The binder covers a largely hydrophobic face of glycyl-tRNA synthetase from Cytophagales, made of β-strands and a loop rich in phenylalanine. Glycines in the strands leave low spots between the larger side chains.

The target sequence is: MKKIVLFSMVMFFMAVLESQAQISAGVYRLSSATFASIGTDPDNQMFGEARVSTGRNVGIEGTFGYNFVRRDEVNFYSGFHLGTDGGDPGFYLGVPLGVLVKPFASKNFGFLMEASPIFPTERRNFFRAGIGLKYTFR

The starting design, a 70-residue minibinder that lays two helices across this face, is: DEEEEEELEEMRERIEEALEVFEAILRSGAAFWDDDGDDEEEVEEIIKMMREDFPEMVEMFVAFYELESQ

This is the structural model for those sequences.
């Protein structure tokens, strides 16, 4: 099951690289977990990320985003999460609502704020939220 | 240089304003969906965690920006 998720994420990013899309990287503190991420250009209407968590347990998450507001200084997005936590035998789904603040003229740097209801298959639902940093290689 | 310092100060102001707006959105959502007050307490705990992380994240953001601008 984790192998299928990992394989699907790798195939997704291989397809993105073939399209020559810009790549982003990020580090986020979401609730008590730290995530490291690689993804597509967050200024696109739709974007995707692969995230690895290093909190109590190592987890993997795929996040798809849709920027319903795109402005020079800020993007607002929603989308979905699909992930797994190393200490939980099931999956979780999530629905992010996020803000990417782009405070510099280059727009490569972003400060991320994200909140998500999380719906795990094998435990109680919970809210996840936090802040992070994102950089887009152009 | 002076242009870099102005960008960093402007950056700090924009991020703090965005954080305040984001916190207001979280509180409003909790009030809207709250059945018996539990969601408001959960949101306040999350905001506390975000505020505890915020200075460190801002310093990392500044450090990364300065490193790239070299």
């Amino acid at each position: 099951m984790k192998k299928i998720v990992l394989f699907s994420m790798v195939m997704f990013f291989m397809a993105v690289l073939e399209s020559q899309a810009q790549i982003s990287a990020g580090v986020y503190r979401l609730s008590s977990a730290t995530f490291a991420s690689i993804g597509t250009d967050p200024d696109n209407q739709m974007f995707g990320e692969a995230r690895v968590s290093t909190g109590r347990n190592v987890g993997i998450e795929g996040t798809f985003g849709y920027n319903f507001v795109r402005r020079d200084e800020v993007n607002f997005y929603s989308g979905f999460h699909l992930g797994t936590d190393g200490g939980d035998p099931g999956f979780y789904l999530g629905v992010p609502l996020g803000v990417l603040v782009k405070p510099f003229a280059s727009k490569n740097f972003g400060f991320l704020m994200e909140a998500s209801p999380i719906f795990p298959t094998e435990r109680r639902n919970f809210f996840r939220a936090g802040i992070g940093l994102k950089y887009t290689f152009r | 240089d002076e242009e870099e310092e102005e960008e960093l100060e402007e950056m700090r102001e924009r991020i703090e304003e965005a954080l305040e707006v984001f916190e207001a959105i979280l509180r409003s959502g909790a009030a809207f969906w709250d059945d018996d007050g539990d969601d408001e307490e959960e949101v306040e705990e999350i905001i506390k965690m975000m505020r505890e992380d915020f200075p460190e994240m801002v310093e990392m953001f500044v450090a990364f920006y300065e490193l790239e601008s070299q």

All structures and binding outcomes here come from a predictive model, and none from an experiment. Each trial alters the current lead, initially the starting design, and its changes carry forward only if it becomes the lead itself.

## Trial 1: I25A and L26H

Binder I25 and L26 only graze target L97 and A115, respectively. What happens with I25A and L26H?

The pair underperforms badly in silico, and the binder cannot be placed reliably. Such light contacts hardly explain this, though the two residues may also support the binder's own fold.

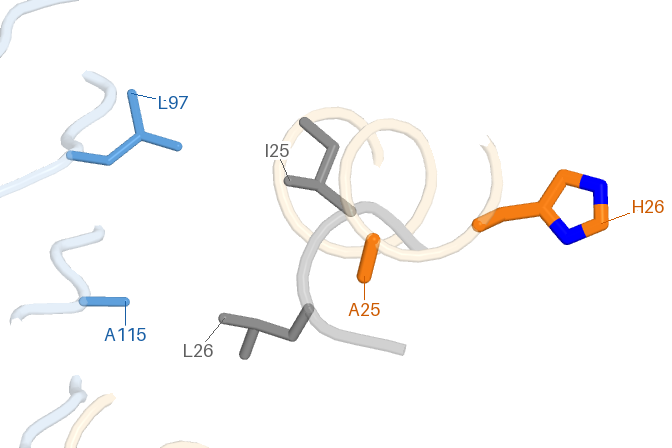
I25A and L26H are laid onto the earlier pose near target L97 and A115, with old side chains gray, new ones orange and target residues blue. Each close-up shows one of several predicted models, with close polar atoms joined by dashes; the description keeps to bonds found in a majority of the models.

## Trial 2: A18L

Binder A18 rests against target M113. How does the larger side chain of A18L fare?

It is predicted to be harmless but no better, so the lead stands. Leucine keeps M113 and adds target V101, while binder V58 loses target F111 and binder E68 loses target F109. The gain and losses may cancel.

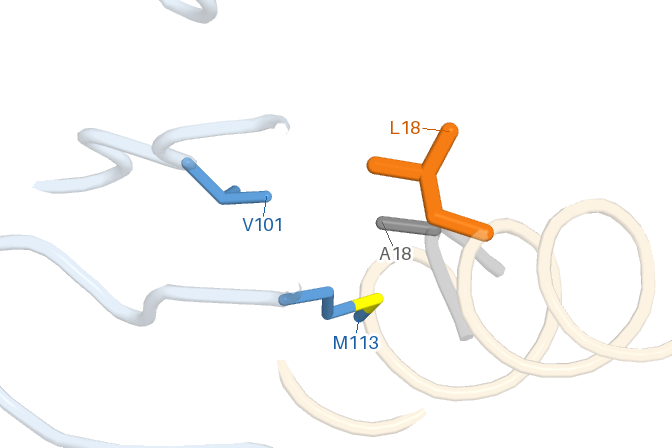
A18L is shown beside target V101 and M113.

## Trial 3: F22W, E42V and M50L

Binder F22 covers target V99, M113, E114 and A115, E42 hydrogen-bonds to the backbone of target F127, and M50 lies over target G130 and I131. What follows from F22W, E42V and M50L?

The calculation strongly disfavors the set and yields no dependable binding position. Tryptophan may be too bulky here, but any of the changes could be responsible.

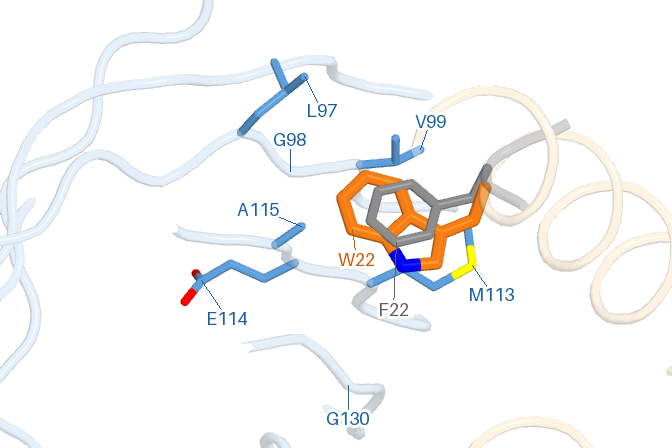
F22W is shown among target residues including V99, M113, E114 and A115.

## Trial 4: M57Y

Binder M57 touches target F111, I131 and G132. What does the aromatic ring of M57Y do?

It outperforms methionine in silico, and this design becomes the current lead. Tyrosine keeps those contacts and also reaches target R29 and L133. Its flat ring probably suits the space above G132, which has no side chain.

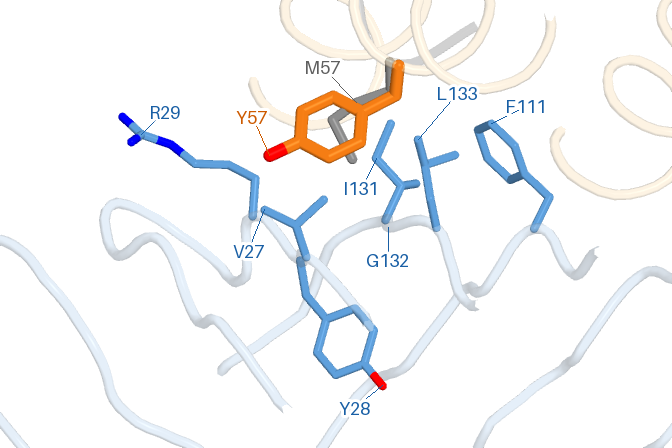
M57Y is shown with target R29, F111 and I131 through L133.

## Trial 5: A18L

With Y57 in place, binder A18 still touches target M113. How does A18L fare in this setting?

Now it is expected to hurt. Leucine trades M113 for target V101. Binder R14 leaves target P103 for a salt bridge with target E73, and binder L8 loses target F104, suggesting that the extra bulk shifts the first helix.

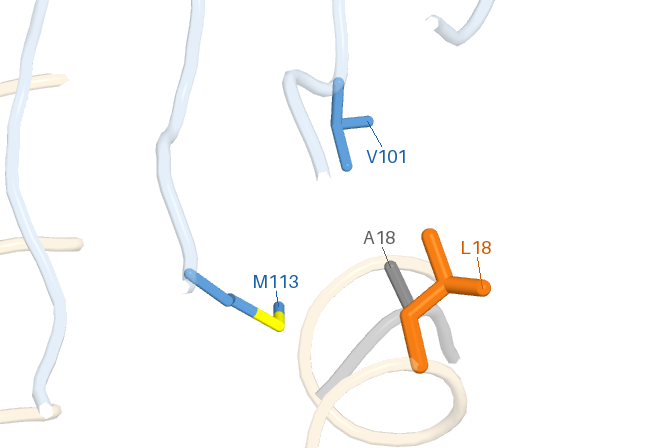
A18L appears with target V101 and M113.

## Trial 6: A18S and V58D

Binder A18 and V58 meet target M113 and F111, respectively. What comes of making both polar, with A18S and V58D?

The predicted effect is strongly negative, and the binder's placement becomes uncertain. Burying a charged aspartate against phenylalanine is a plausible cause, although serine may contribute.

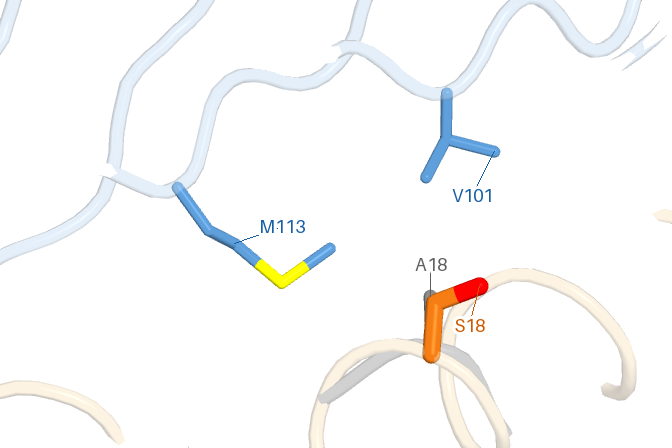
A18S is shown near target V101 and M113.

## Trial 7: E42L

Binder E42 lies against target F127 and hydrogen-bonds to its backbone. How does the hydrophobic change E42L compare?

It is disfavored by the calculation. Leucine makes no such bond and scarcely reaches F127, so this edge of the site may prefer a polar side chain.

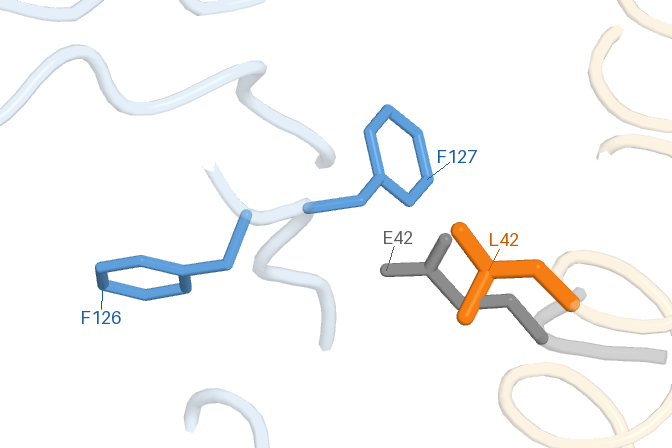
E42L is shown beside target F126 and F127.

## Trial 8: I15Q and M60R

Binder I15 contacts target F111, and binder M60 contacts target L133. What should we expect of I15Q with M60R?

Together they are predicted to be very harmful, leaving no trustworthy model of the complex. Both bring polar groups to hydrophobic partners, where shedding water is probably costly.

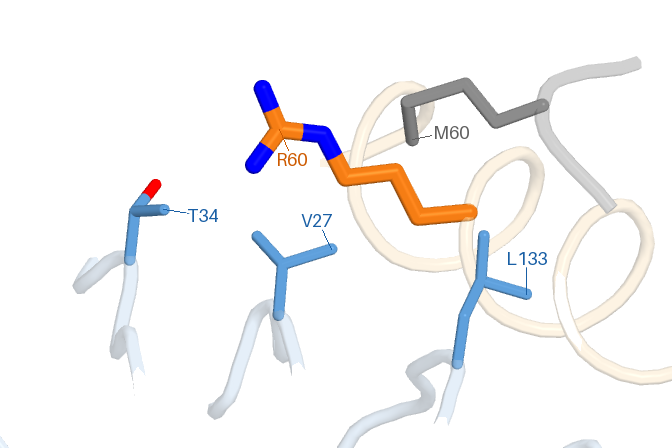
M60R is overlaid on the earlier pose near target V27, T34 and L133.

## Trial 9: I15W and M60W

Take the same binder residues, I15 on target F111 and M60 on target L133. What about I15W and M60W, which are large and hydrophobic?

This pair underperforms severely in silico, with no clear binding position. Hydrophobicity alone seems insufficient, and one or both rings may simply not fit.

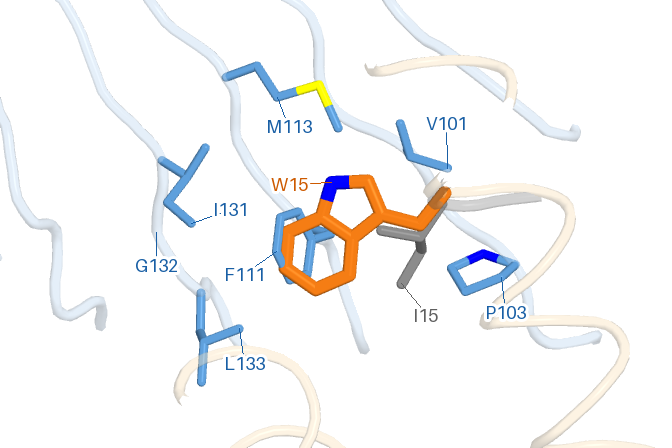
I15W is overlaid on the earlier pose among target residues including V101, P103, F111 and M113.

## Trial 10: E42Q and F61M

Binder E42 bonds to target F127, while binder F61 spans target P103, F104, F109, G110, F111 and L133. Where do E42Q and F61M leave the design?

The predicted effect is about neutral, and the lead stands. Methionine retains only P103, F104 and F111. Glutamine loses the hydrogen bond and just brushes F127, and contacts elsewhere thin too. These losses do not explain the tie, but they caution against blaming the E42L result on that bond alone.

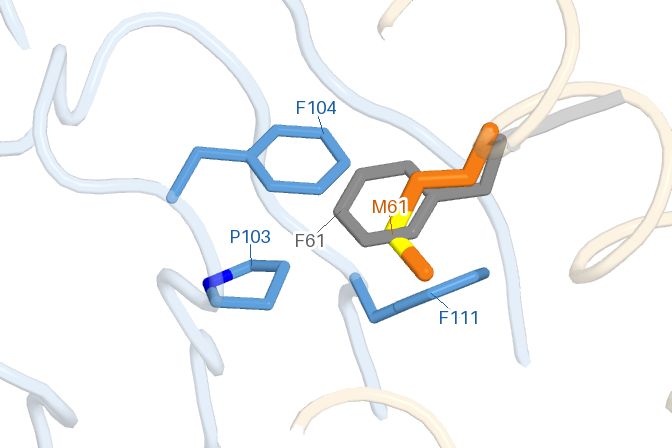
F61M is shown with target P103, F104 and F111, the old binder laid onto the new pose.

## Trial 11: Y57W and F64Y

Binder Y57 covers target R29, F111 and I131 through L133, and binder F64 meets target F109 and L133. What if both grow, through Y57W and F64Y?

The pair is expected to hurt greatly, and no reliable pose emerges. Tryptophan may overfill its space, or the new hydroxyl at 64 may lack a partner.

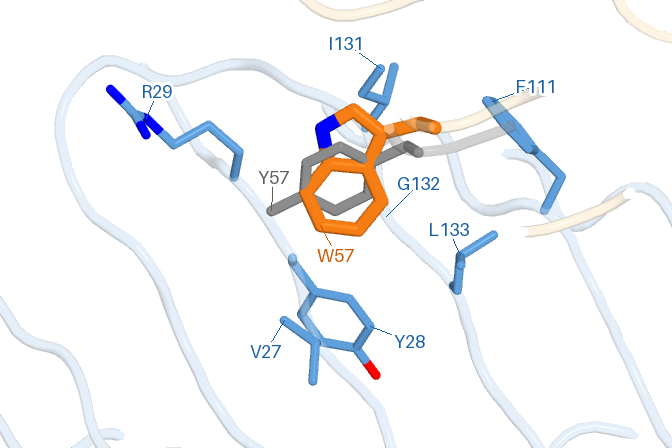
Y57W is shown with target R29, F111 and I131 through L133.

## Trial 12: F54M

Binder F54 presses against target F111 and I131. How does F54M, a flexible chain in place of a ring, perform?

The calculation strongly disfavors it. Methionine keeps both partners, and binder Y57 gains a hydrogen bond to the backbone of target R29. However, binder L8, R14 and L26 lose interactions with target F104, P103 and F127, respectively. The ring may brace the first helix in position.

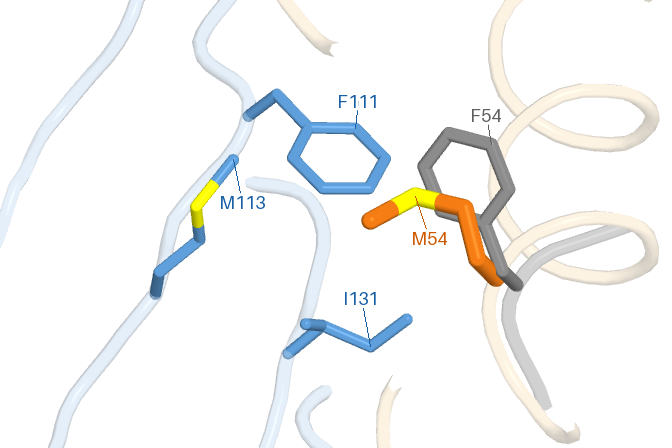
F54M is shown with target F111, M113 and I131.

## Trial 13: F22R

Binder F22 sits over target V99, M113, E114 and A115. What does F22R do on its own?

It is predicted to be very harmful, and the binder has no well-defined placement. Despite the nearby target E114, this patch probably needs a hydrophobic cover more than a positive charge.

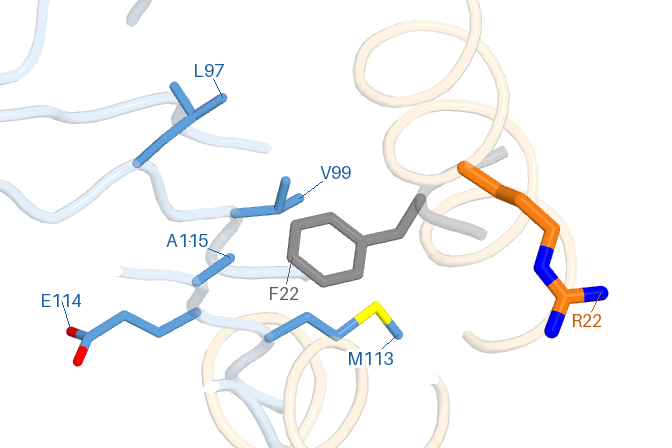
F22R is overlaid on the earlier pose near target L97, V99 and M113 through A115.

## Trial 14: I46E and D53I

Binder I46 touches target F127 and A129, while binder D53 touches target I131 and forms a salt bridge with target R29. What results from I46E and D53I?

The calculation favors the pair, and both join the current lead. E46 keeps the old contacts and adds a hydrogen bond to target S31. I53 gives up the salt bridge but still lies against R29 and I131. The new bond, better hydrophobic packing or both could account for the gain.

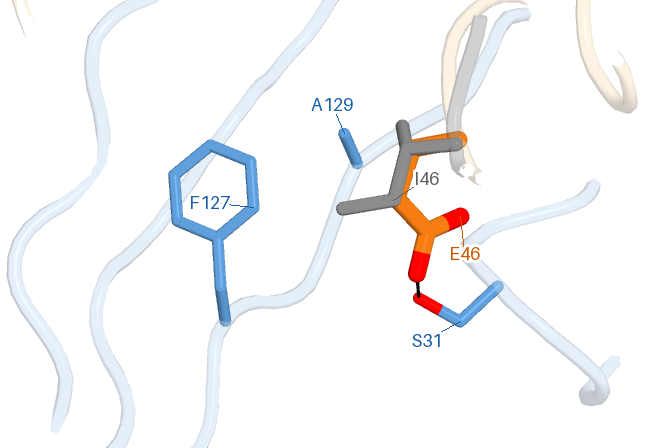
I46E is shown with target S31, F127 and A129.

## Trial 15: E42K, Y57K and E68R

Binder E42 and E68 hydrogen-bond to target F127 and Y135, respectively, and Y57 covers the patch around target G132. How do E42K, Y57K and E68R fare together?

Their predicted effect is sharply negative, with no credible docking. Loss of the ring, disrupted hydrogen bonds and added positive charge could each contribute.

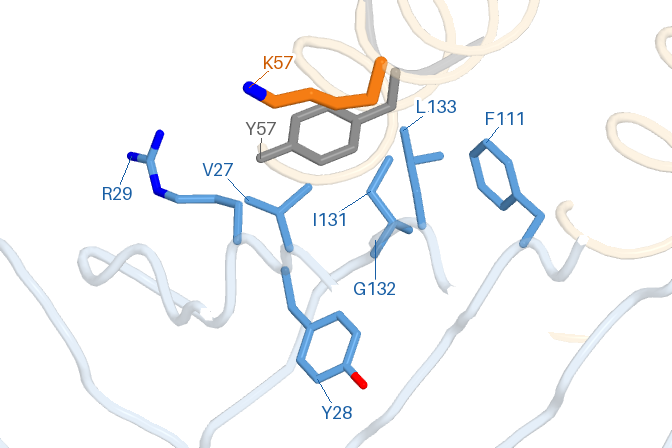
Y57K is overlaid on the earlier pose near target R29, F111 and I131 through L133.

## Trial 16: E46R, M50L and Y57F

Binder E46 bonds to target S31, M50 covers target G130 and I131, and Y57 lies over target G132 and reaches R29. What about E46R, M50L and Y57F?

The set underperforms heavily in silico, and its pose is unresolved. M50L has now appeared in two poor combinations, hinting that branching fits badly there, but it has not been isolated.

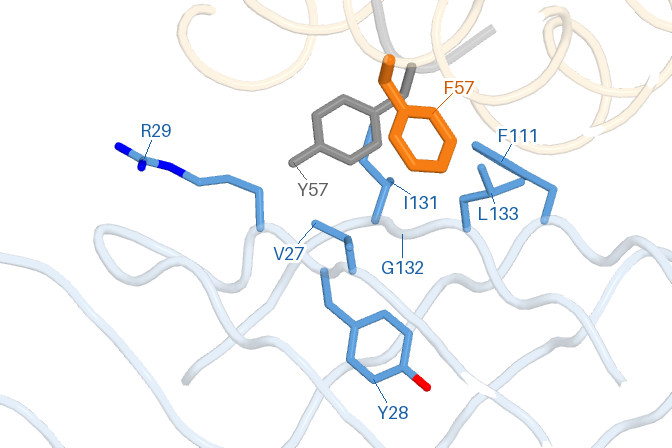
Y57F is shown with target R29, F111 and I131 through L133.

## Trial 17: A18L

The lead now carries E46 and I53, with binder A18 still on target M113. What does A18L do here?

It is expected to hurt considerably. Leucine again swaps M113 for target V101. Binder R14 and F64 gain contacts, but binder L8, Y65 and E68 lose packing against target F104, F109 and Y135, respectively. The cost of leucine seems to depend on whether the surrounding design lets it stay on M113.

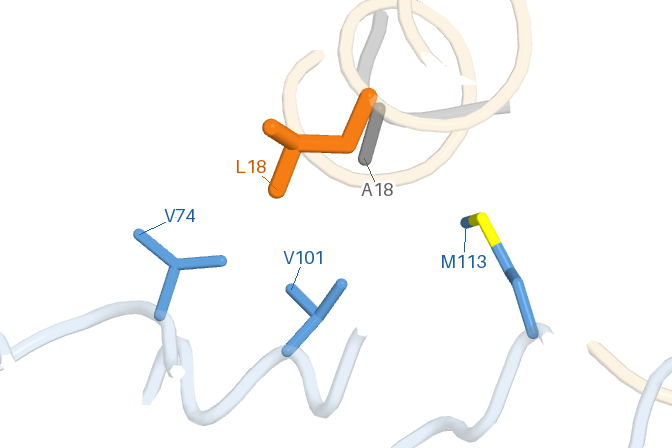
A18L is shown with target V74, V101 and M113.

## Trial 18: R14L, D39W and M60A

In the current lead, binder R14 and D39 have no consistent target partner, and binder M60 touches target L133. What is the effect of R14L, D39W and M60A?

The combination is predicted to be helpful and becomes the current lead. L14 meets target E73, V101 and P103, W39 meets target P117 and F127, and binder L26 also settles against F127. A60 hardly reaches L133. Broader hydrophobic coverage probably outweighs that loss, though no single change can take the credit.

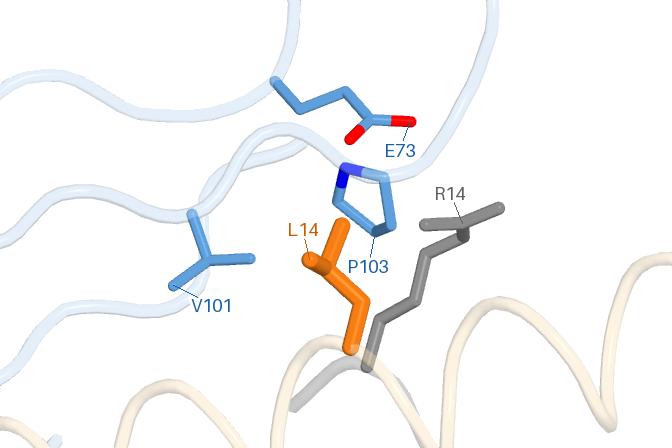
R14L is shown with target E73, V101 and P103.

## Trial 19: A18L and E41R

Binder A18 remains on target M113, while binder E41 makes no lasting target contact. How does A18L fare alongside E41R?

The pair is strongly disfavored by the calculation. L18 leaves M113 for target V74 and V101, and R41 finds no steady partner. Binder E7 and L8 lose target F104, and L14 loses target P103, again suggesting a displaced first helix.

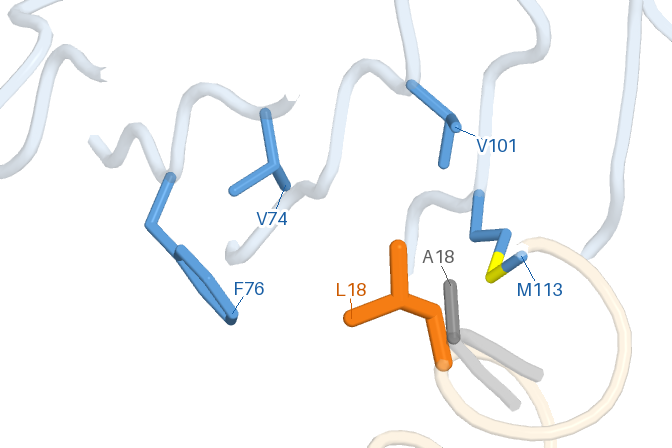
A18L is shown with target V74, F76, V101 and M113.

## What this target wants

The best design comes from trial 18 and far outperforms the start in silico, with a confidently predicted interface. It carries R14L, D39W, I46E, D53I, M57Y and M60A.

Its sequence is: DEEEEEELEEMRELIEEALEVFEAILRSGAAFWDDDGDWEEEVEEEIKMMREIFPEYVEAFVAFYELESQ

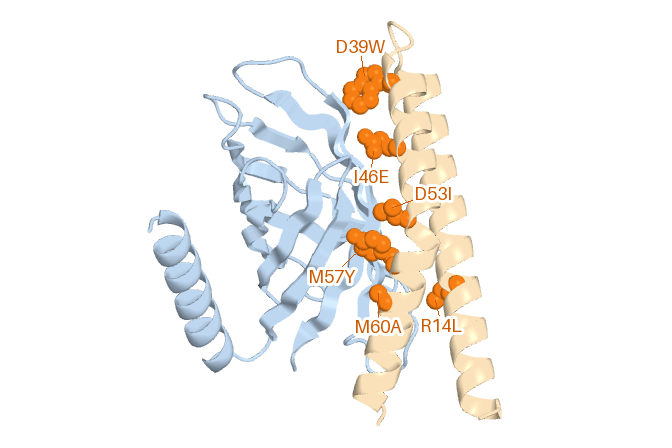
The final complex is shown with the target pale blue, the binder pale orange and side chains that differ from the start as orange spheres.

The predictions favor an aromatic core, with binder F22 over target M113 and A115, F54 against target F111 and I131, and Y57 above target G132. Hydrophobic binder residues I15, M50 and V58 surround it, and a small alanine suits position 18. Binder F61 covers the region around target F104, although methionine is tolerated there alongside E42Q.

Toward the edges, the favored binder has hydrophobic side chains at 14, 39 and 53 and a glutamate at 46 bonding to target S31, all of which arrived in combinations. A polar residue appears preferable at 42, while neither the salt bridge at 53 nor the methionine at 60 seems essential.

The predictions argue against leucine at 18, arginine at 22 and methionine at 54. Less certainly, because the changes came in groups, they also discourage putting charges or tryptophans into the hydrophobic center.